# Nanobody variants against a helical surface of a DjlA N-terminal domain

The nanobody covered a helical surface on a co-chaperone DjlA N-terminal domain-containing protein from Campylobacterota. Leucines and aromatic rings lay there among acidic, basic and neutral polar side chains, giving a site with both oily and hydrogen-bonding character. All structures and binding effects described here were predicted by a model, and none was measured in an experiment.

Target sequence: MEKKIKESVGTLLAHIIKVDHRDIEKEAPLFCKIMGQDFDCSPEEAKAFLYKIKDEEYDLDRHIEIINQALCDDKLSKFHLLEQLNHIIYSDDISEEDYKIFEDIKNKLFECDK

Starting nanobody: QVQLQESGGGLVQPGGSLRLSCAASGFTFSAYAMSWVRQAPGEGREWVSDITSFGNATFYADSVKGRFTIARDNVKNTLYLLMDSLKSDDTAVYYCARIPLGLFQFRIRYDHWGQGTQVTVSS

Computed backbone of the complex, before any changes:
Amino acid sequence: MEKKIKESVGTLLAHIIKVDHRDIEKEAPLFCKIMGQDFDCSPEEAKAFLYKIKDEEYDLDRHIEIINQALCDDKLSKFHLLEQLNHIIYSDDISEEDYKIFEDIKNKLFECDK
Amino acid sequence: QVQLQESGGGLVQPGGSLRLSCAASGFTFSAYAMSWVRQAPGEGREWVSDITSFGNATFYADSVKGRFTIARDNVKNTLYLLMDSLKSDDTAVYYCARIPLGLFQFRIRYDHWGQGTQVTVSS
């Protein structure tokens, strides 16, 4: 798995933490554990990334496209990413917008014809 | 010790219905996504369906879409497969399987399997 997919996966998983304005110090241990399932991730690296994402403008759709190109015919890996996203979403209070974000990501992630 | 035990298989006529159950123990069931996988006589294993740990997303093989429904009860630690409009091609041993938490790094698709339950669709 290439380094560029790690950044796109990290951005995808961190997105809910940013848009819900969640407490980074509270969320960082879980984020690091989840990233560590598939990539090298230290607690310091995880926290620095979350603070970077908090202040950064990024194009989530472009990151999803990068993931799709890397995982096009690997449904299980895409399902695994959705499962990881679920664990982050359900780690704190859930808003109506969180359901919409999950559904949007799910629909885009499983479009593998482009 | 992780344990998965399937039940509910049997002999059924084409067009019939069955409900498979998979009782899980020895792990926090609600923390894991789960799958049904089947194996017909003399064939390789074929993925059937996936469900997320919270049950909020489900996925199906094209061969079963619209006929099979995967469900889970995280209070009873049980995975289900509701099979309708059964065909002779659905004859197989059906396994429930646990999806591991770290797929990319370990390249293992399933880390634990049940012993399977036989489904036979015969006219």

Residues were numbered sequentially along each chain, without an antibody numbering scheme. Each mutant was made from the current lead, initially the starting nanobody, and compared with it.

## The binding loops around target E83 and D38

The first mutant combined S53K in CDR2 with Q105Y in CDR3 and ranked far worse than the start. Binder S53 had hydrogen-bonded to target E83 through both backbone and side chain, while Q105 had rested against target D38. The mutant could not be placed with confidence. Lysine might seem a natural partner for glutamate, but it may have been too long for serine's place, although the tyrosine could also have been responsible.

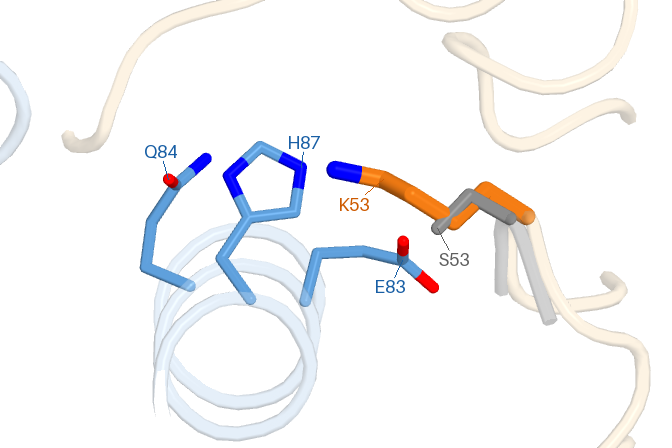
S53K with target E83, Q84 and H87, showing the old side chain in gray, the new one in orange and the target's residues in blue. Each close-up shows one of several predicted models, with close polar atoms joined by dashes; the text counts only contacts that most of the models share.

F54S, in CDR2, scored below the start. The phenylalanine had lain against target N86, H87 and Y90, and no reliable pose emerged with serine. A side chain this short probably could not cover the same surface.

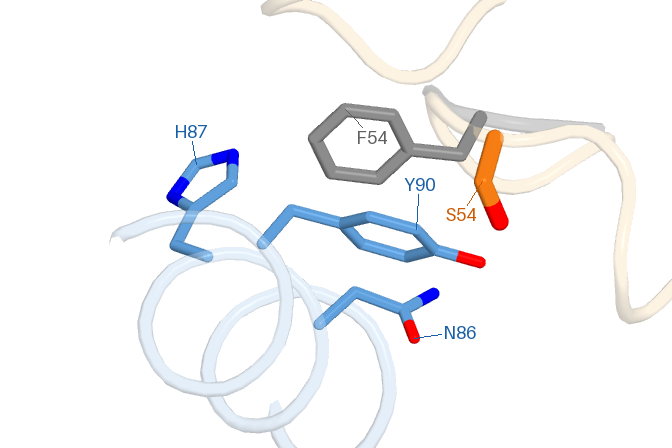
F54S beside target N86, H87 and Y90.

With A33K in CDR1, the nanobody was predicted to bind far more weakly. The alanine had fitted against target F79 and E83, and the lysine mutant had no well-defined position. The likely problem was room: a nearby negative charge would do little for a long side chain forced into the space of a methyl group.

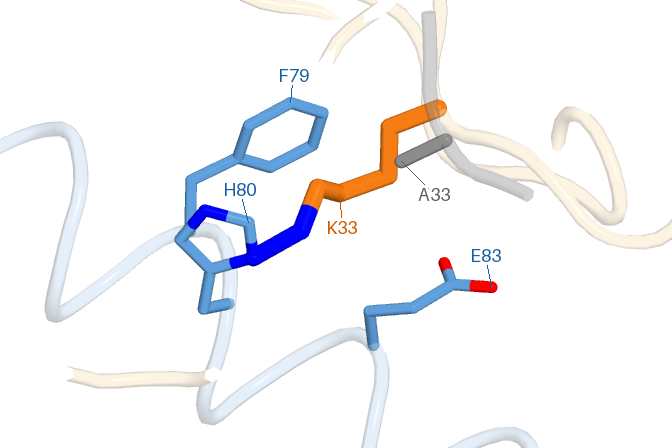
A33K with target F79, H80 and E83.

The CDR3 swap F104N ranked about level with the start and was not kept. The phenylalanine had touched target M1, D38, F39, L71, S77, H80 and L81, with a backbone hydrogen bond to D38, whereas asparagine held no steady contact. The contacts did not explain why losing so much cost so little, a warning that a residue with many modelled neighbours need not be essential.

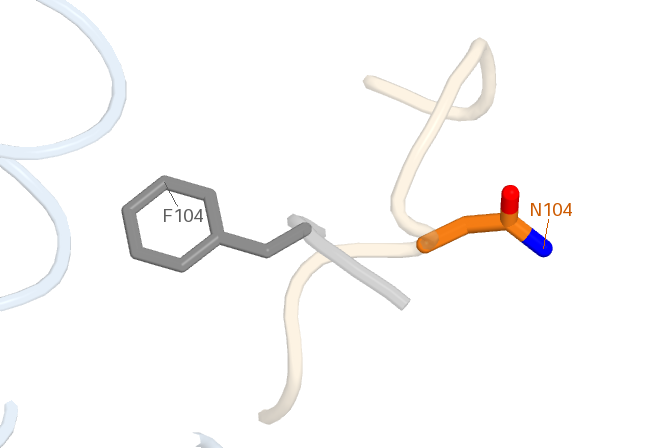
F104N, with the old binder laid onto the new pose and no target residue near enough to draw.

## CDR2 and the hydrophobic patch at target F79

F59L, in CDR2, ranked better and became the current lead. Phenylalanine had contacted target F79, L82, K106 and F110; leucine kept F79 and F110 and added K75. Backbone hydrogen bonds appeared from binder N56 to target K106 and from binder Q105 to target D38, while binder F54, A57 and I99 lost contact with target H87, F102 and F79, respectively. The smaller, still hydrophobic side chain may have let the loops settle more favorably.

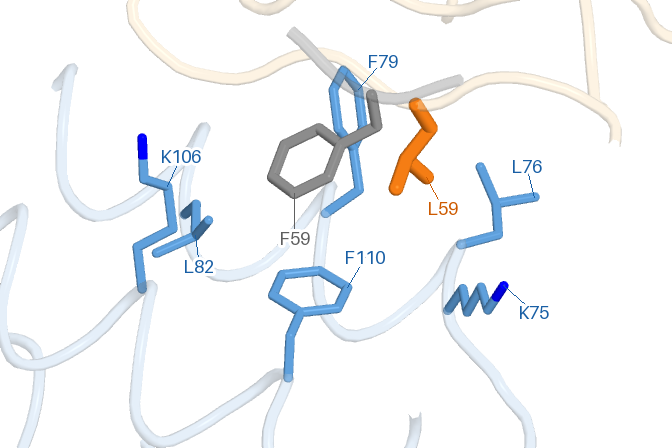
F59L among target K75, L76, F79, L82, K106 and F110.

Pairing A57R in CDR2 with G102S in CDR3 gave a mutant that scored far below the current lead. Binder A57 had only grazed target F79, L82 and K106, and binder G102 had made a backbone hydrogen bond to target Q37. The new pose was uncertain. Arginine may have brought bulk and positive charge too near the target lysine, or serine may have restricted a backbone shape that glycine allowed.

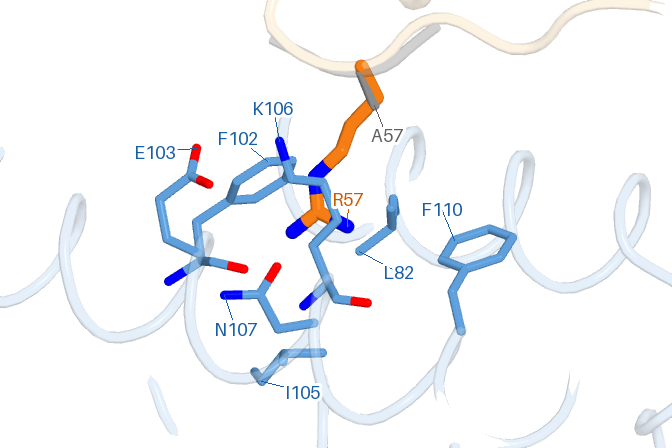
A57R laid onto the earlier design's pose, with target residues including L82, F102, K106 and F110.

Two CDR2 swaps together, S53R and L59W, ranked far worse. They replaced the serine bonded to target E83 and the leucine lying against target K75, F79 and F110, and no dependable pose resulted. Both new side chains were much larger, so crowding at either site was plausible.

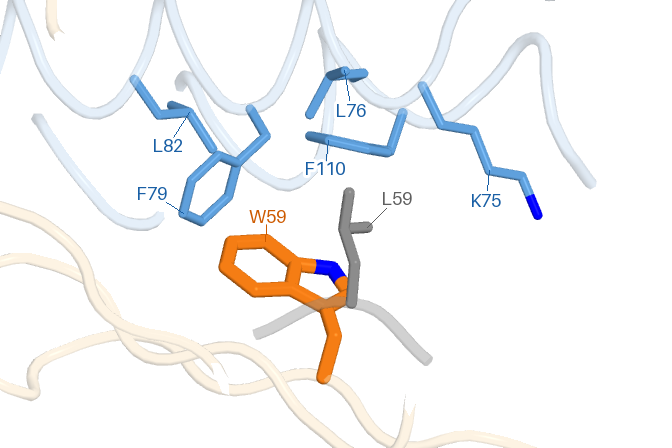
L59W with target K75, L76, F79, L82 and F110.

Far weaker binding was predicted for L59Y combined with Q105M. In the current lead, L59 sat on the patch around target F79, and Q105 made a backbone hydrogen bond to target D38. The mutant's contacts could not be established. Tyrosine restored a ring where leucine had outranked phenylalanine, making it a reasonable suspect, but the effect of methionine was not separated.

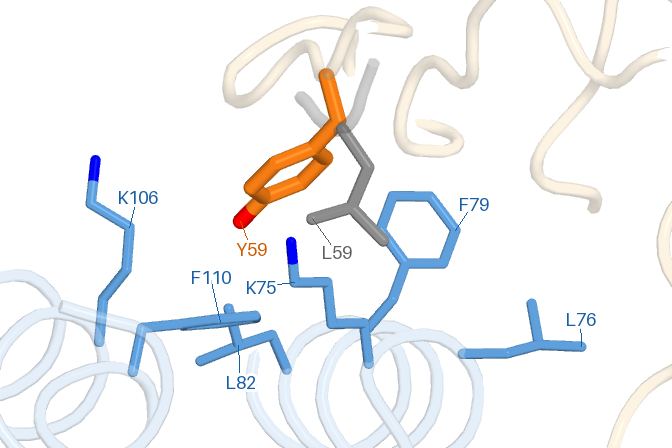
L59Y amid target K75, L76, F79, L82, K106 and F110.

The mutant carrying T52F and F54L, both in CDR2, ranked worse. Binder T52 had lain against target F79 and E83, and F54 against target N86 and Y90; neither replacement could be located reliably. A ring may have overfilled the threonine's space, or leucine may have reached less of target Y90.

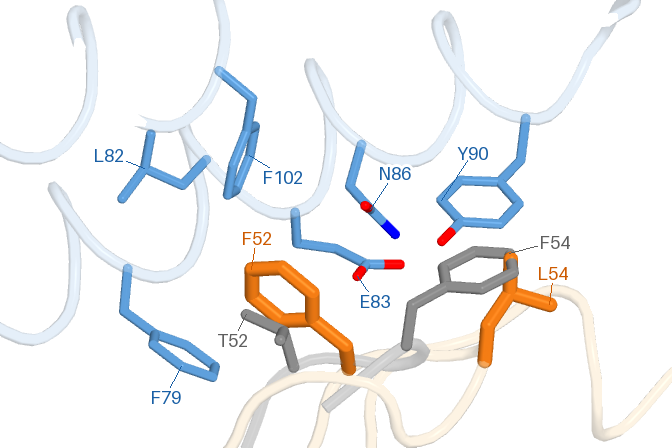
T52F and F54L with target F79, L82, E83, N86, Y90 and F102.

A57E with L59Y, again in CDR2, scored far below the current lead. The alanine had lightly brushed target F79, L82 and K106, next to the leucine's patch, and the model found no convincing arrangement for the mutant. Glutamate could in principle pair with target K106, but any such benefit was outweighed. Both mutants containing Y59 fared badly, although neither tested it alone.

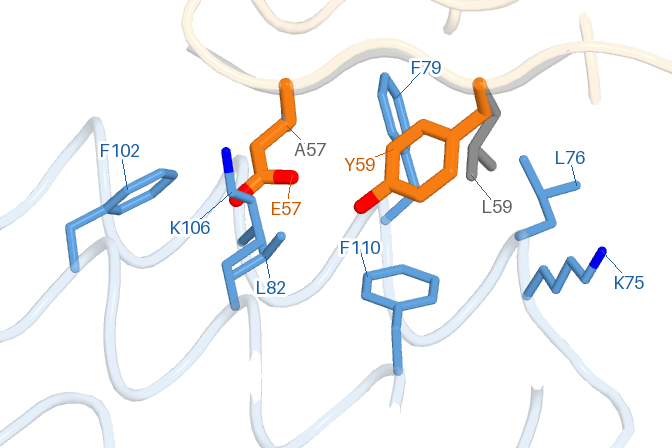
L59Y and A57E laid onto the earlier design's pose, with target residues including K75, F79, K106 and F110.

## Around target E83, N86 and their hydrophobic neighbours

A31H in CDR1 and N56M in CDR2 were together predicted to weaken binding. A31 had been at the fringe of target E83 and H87. N56 had been more involved, hydrogen-bonding to target N86, touching target F102 and making a backbone hydrogen bond to target K106. No trustworthy pose was obtained. Methionine lacks asparagine's hydrogen-bonding amide, a possible cause, though the histidine may have contributed.

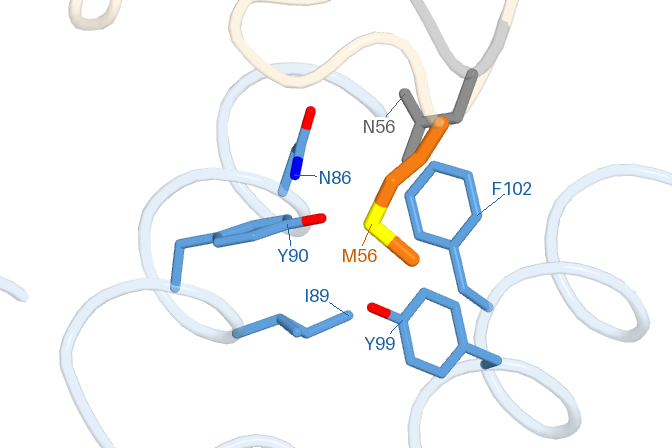
N56M with target N86, I89, Y90, Y99 and F102.

T52V in CDR2, together with I108G in CDR3, ranked worse. Valine kept threonine's contacts with target F79 and E83, and neither residue at binder position 108 touched the target steadily. Binder W47 and L59 gained target L76, and binder R107 formed a salt bridge with target D74, but A33 lost target F79 and L59 lost target F110. The missing hydroxyl or a more flexible CDR3 could have caused this rearrangement.

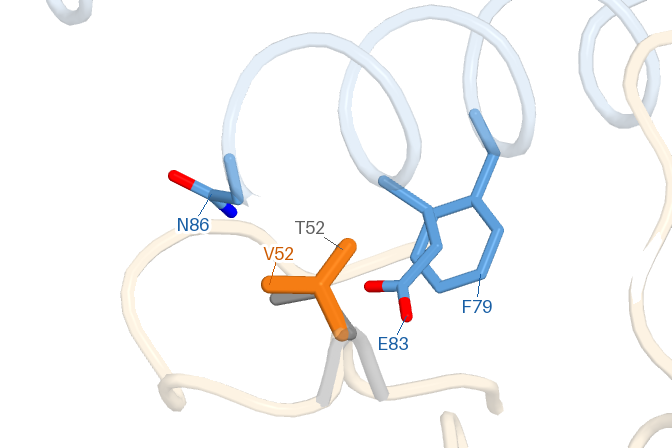
T52V beside target F79, E83 and N86.

The CDR2 pair D50L and A57R scored far below the current lead. Binder D50 had rested on target F79, with A57 at the edge of the same patch, and the mutant's placement was unresolved. Leucine might be expected to suit an aromatic neighbour better than aspartate, but it arrived with an arginine already seen in a poorly ranked mutant, so its own effect remained unknown.

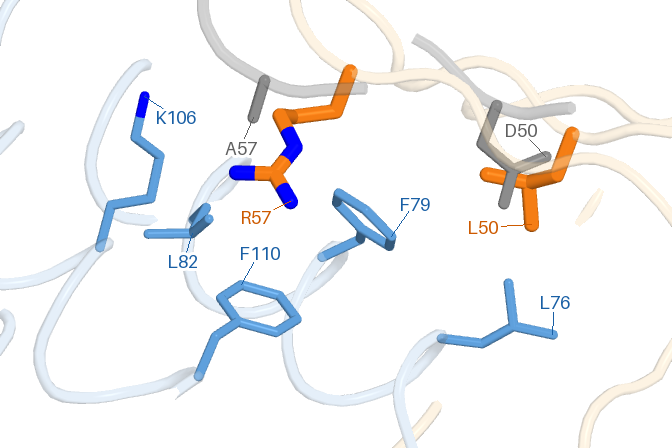
A57R and D50L with target L76, F79, L82, K106 and F110.

On its own, N56Y ranked worse. The asparagine's contacts with target N86, F102 and K106 gave way to packing and a backbone hydrogen bond between tyrosine and target E83. The pose shifted: binder T52 and F54 gained hydrogen bonds to E83, while A33 and D50 came off target F79 and A33 also left E83. The new bonds apparently did not compensate for the original seating.

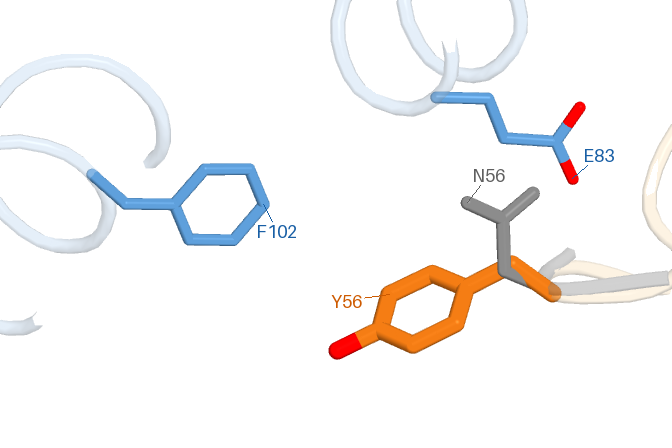
N56Y with target E83 and F102, the old binder laid onto the new pose.

S53H in CDR2 plus P100T in CDR3 was predicted to bind more weakly. Histidine preserved serine's hydrogen bonds to target E83 and also reached target N86 and H87, while threonine, like proline, only skimmed target H80. Gains elsewhere included a salt bridge from binder D62 to target K75, but binder F54 lost target N86, I99 lost target H80, and L103 lost its backbone hydrogen bond to target D38. Either the added bulk or the removal of a rigid proline may have displaced neighbouring residues.

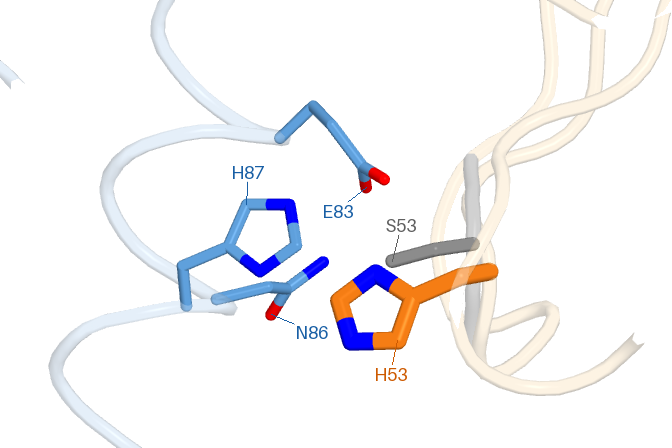
S53H beside target E83, N86 and H87.

I51Y, in CDR2, ranked far worse. The isoleucine had made only marginal contact with target F79, and the mutant gave no credible pose, so direct contacts offered little explanation. This position usually points into the nanobody's own core, where tyrosine might disturb the support for CDR2.

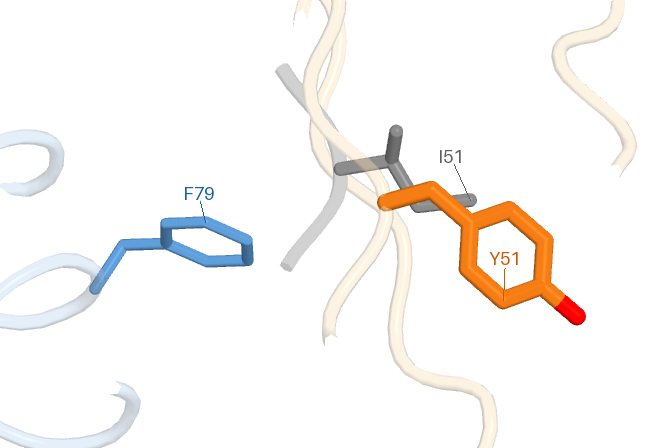
I51Y with target F79.

## The flanks of the site, from target L76 to Y90

The CDR3 swap I108R scored far above the current lead and replaced it, with F59L retained. Isoleucine had no steady target partner, whereas arginine lay against target L76. Binder I99 lost target H80, and Q105 lost its backbone hydrogen bond to target D38. Arginine's hydrocarbon stem can cover a leucine while its charged tip stays in water, which may have helped. No new salt bridge appeared, and the contacts only partly explained so large a gain.

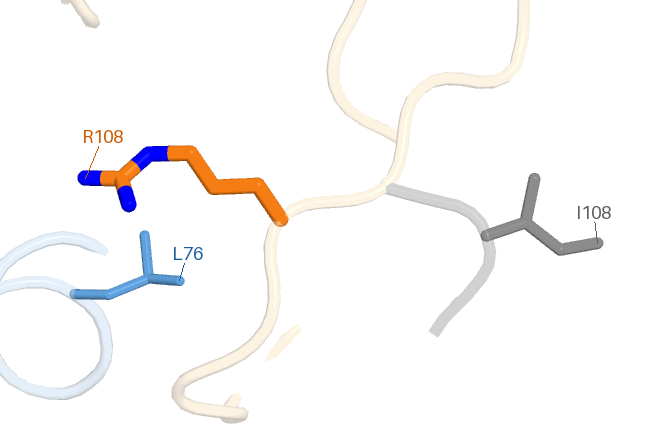
I108R with target L76, the old binder laid onto the new pose.

With F54K in CDR2 and F104K in CDR3, the nanobody was predicted to bind more tightly, and both swaps were carried forward. K54 kept the contacts with target N86 and Y90, suggesting that a long side chain could stand in for the ring. F104 had by then lain against target V9, D38, F39 and L71; K104 touched target Q37 instead. Binder F106 gained target S77, while A31 lost a backbone hydrogen bond to target H87 and A33 lost target E83. Added positive charge may have suited this acidic target, but neither swap could be credited alone.

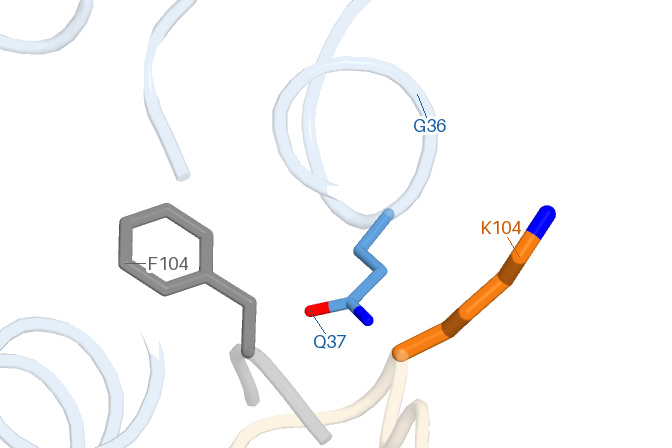
F104K with target G36 and Q37, the old binder laid onto the new pose.

N56S, in CDR2, ranked far worse than the current lead. Asparagine had linked target N86, F102 and K106, whereas serine hydrogen-bonded to target E83 in a different pose. As with tyrosine, replacing the amide moved the binder, suggesting that this site needed asparagine's particular length and bonding geometry.

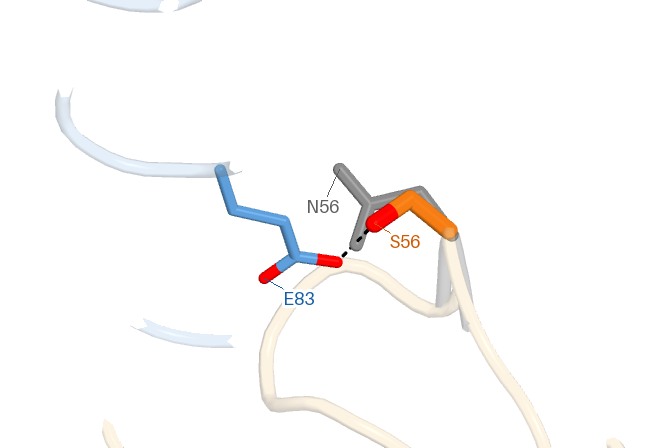
N56S with target E83, the old binder laid onto the new pose.

## The interface as a whole

The best design overall carried F54K, F59L, F104K and I108R. It ranked far better than the start, and its interface was predicted with confidence.

Final nanobody: QVQLQESGGGLVQPGGSLRLSCAASGFTFSAYAMSWVRQAPGEGREWVSDITSKGNATLYADSVKGRFTIARDNVKNTLYLLMDSLKSDDTAVYYCARIPLGLKQFRRRYDHWGQGTQVTVSS

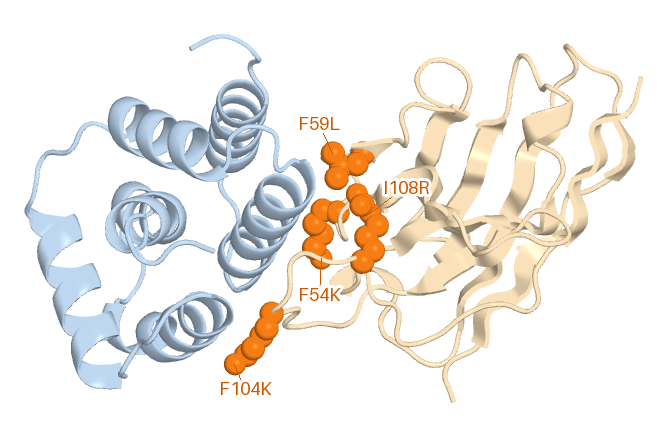
The whole final complex, with the target in pale blue, the binder in pale orange and the side chains that differ from the start as orange spheres.

The predictions favored a binder anchored mainly through CDR2. Binder A33, D50, T52 and L59 gathered around target F79, with leucine preferred to phenylalanine at position 59. Beside them, small polar residues supplied the hydrogen bonds: S53 to target E83, and N56 to target N86 and K106. Position 54 appeared to need enough reach to cover target N86 and Y90, which both phenylalanine and lysine provided.

In CDR3, the predictions favored arginine at position 108 against target L76, with binder F106 lying on target D38 and S77. Position 104 did not require a ring and accepted asparagine or lysine. Positive charge was not favored everywhere, however, and framework K65 remained close to the like charge of target K75.

The clearest swaps to avoid, each tested alone, were lysine at binder position 33, tyrosine at 51, serine at 54, and tyrosine or serine at 56. Larger residues at 52, 53 and 57, and tyrosine or tryptophan at 59, were also disfavored, though only in paired swaps. Overall, the predictions favored compact side chains over target F79 and E83, with long, basic ones kept to the flanks of the site.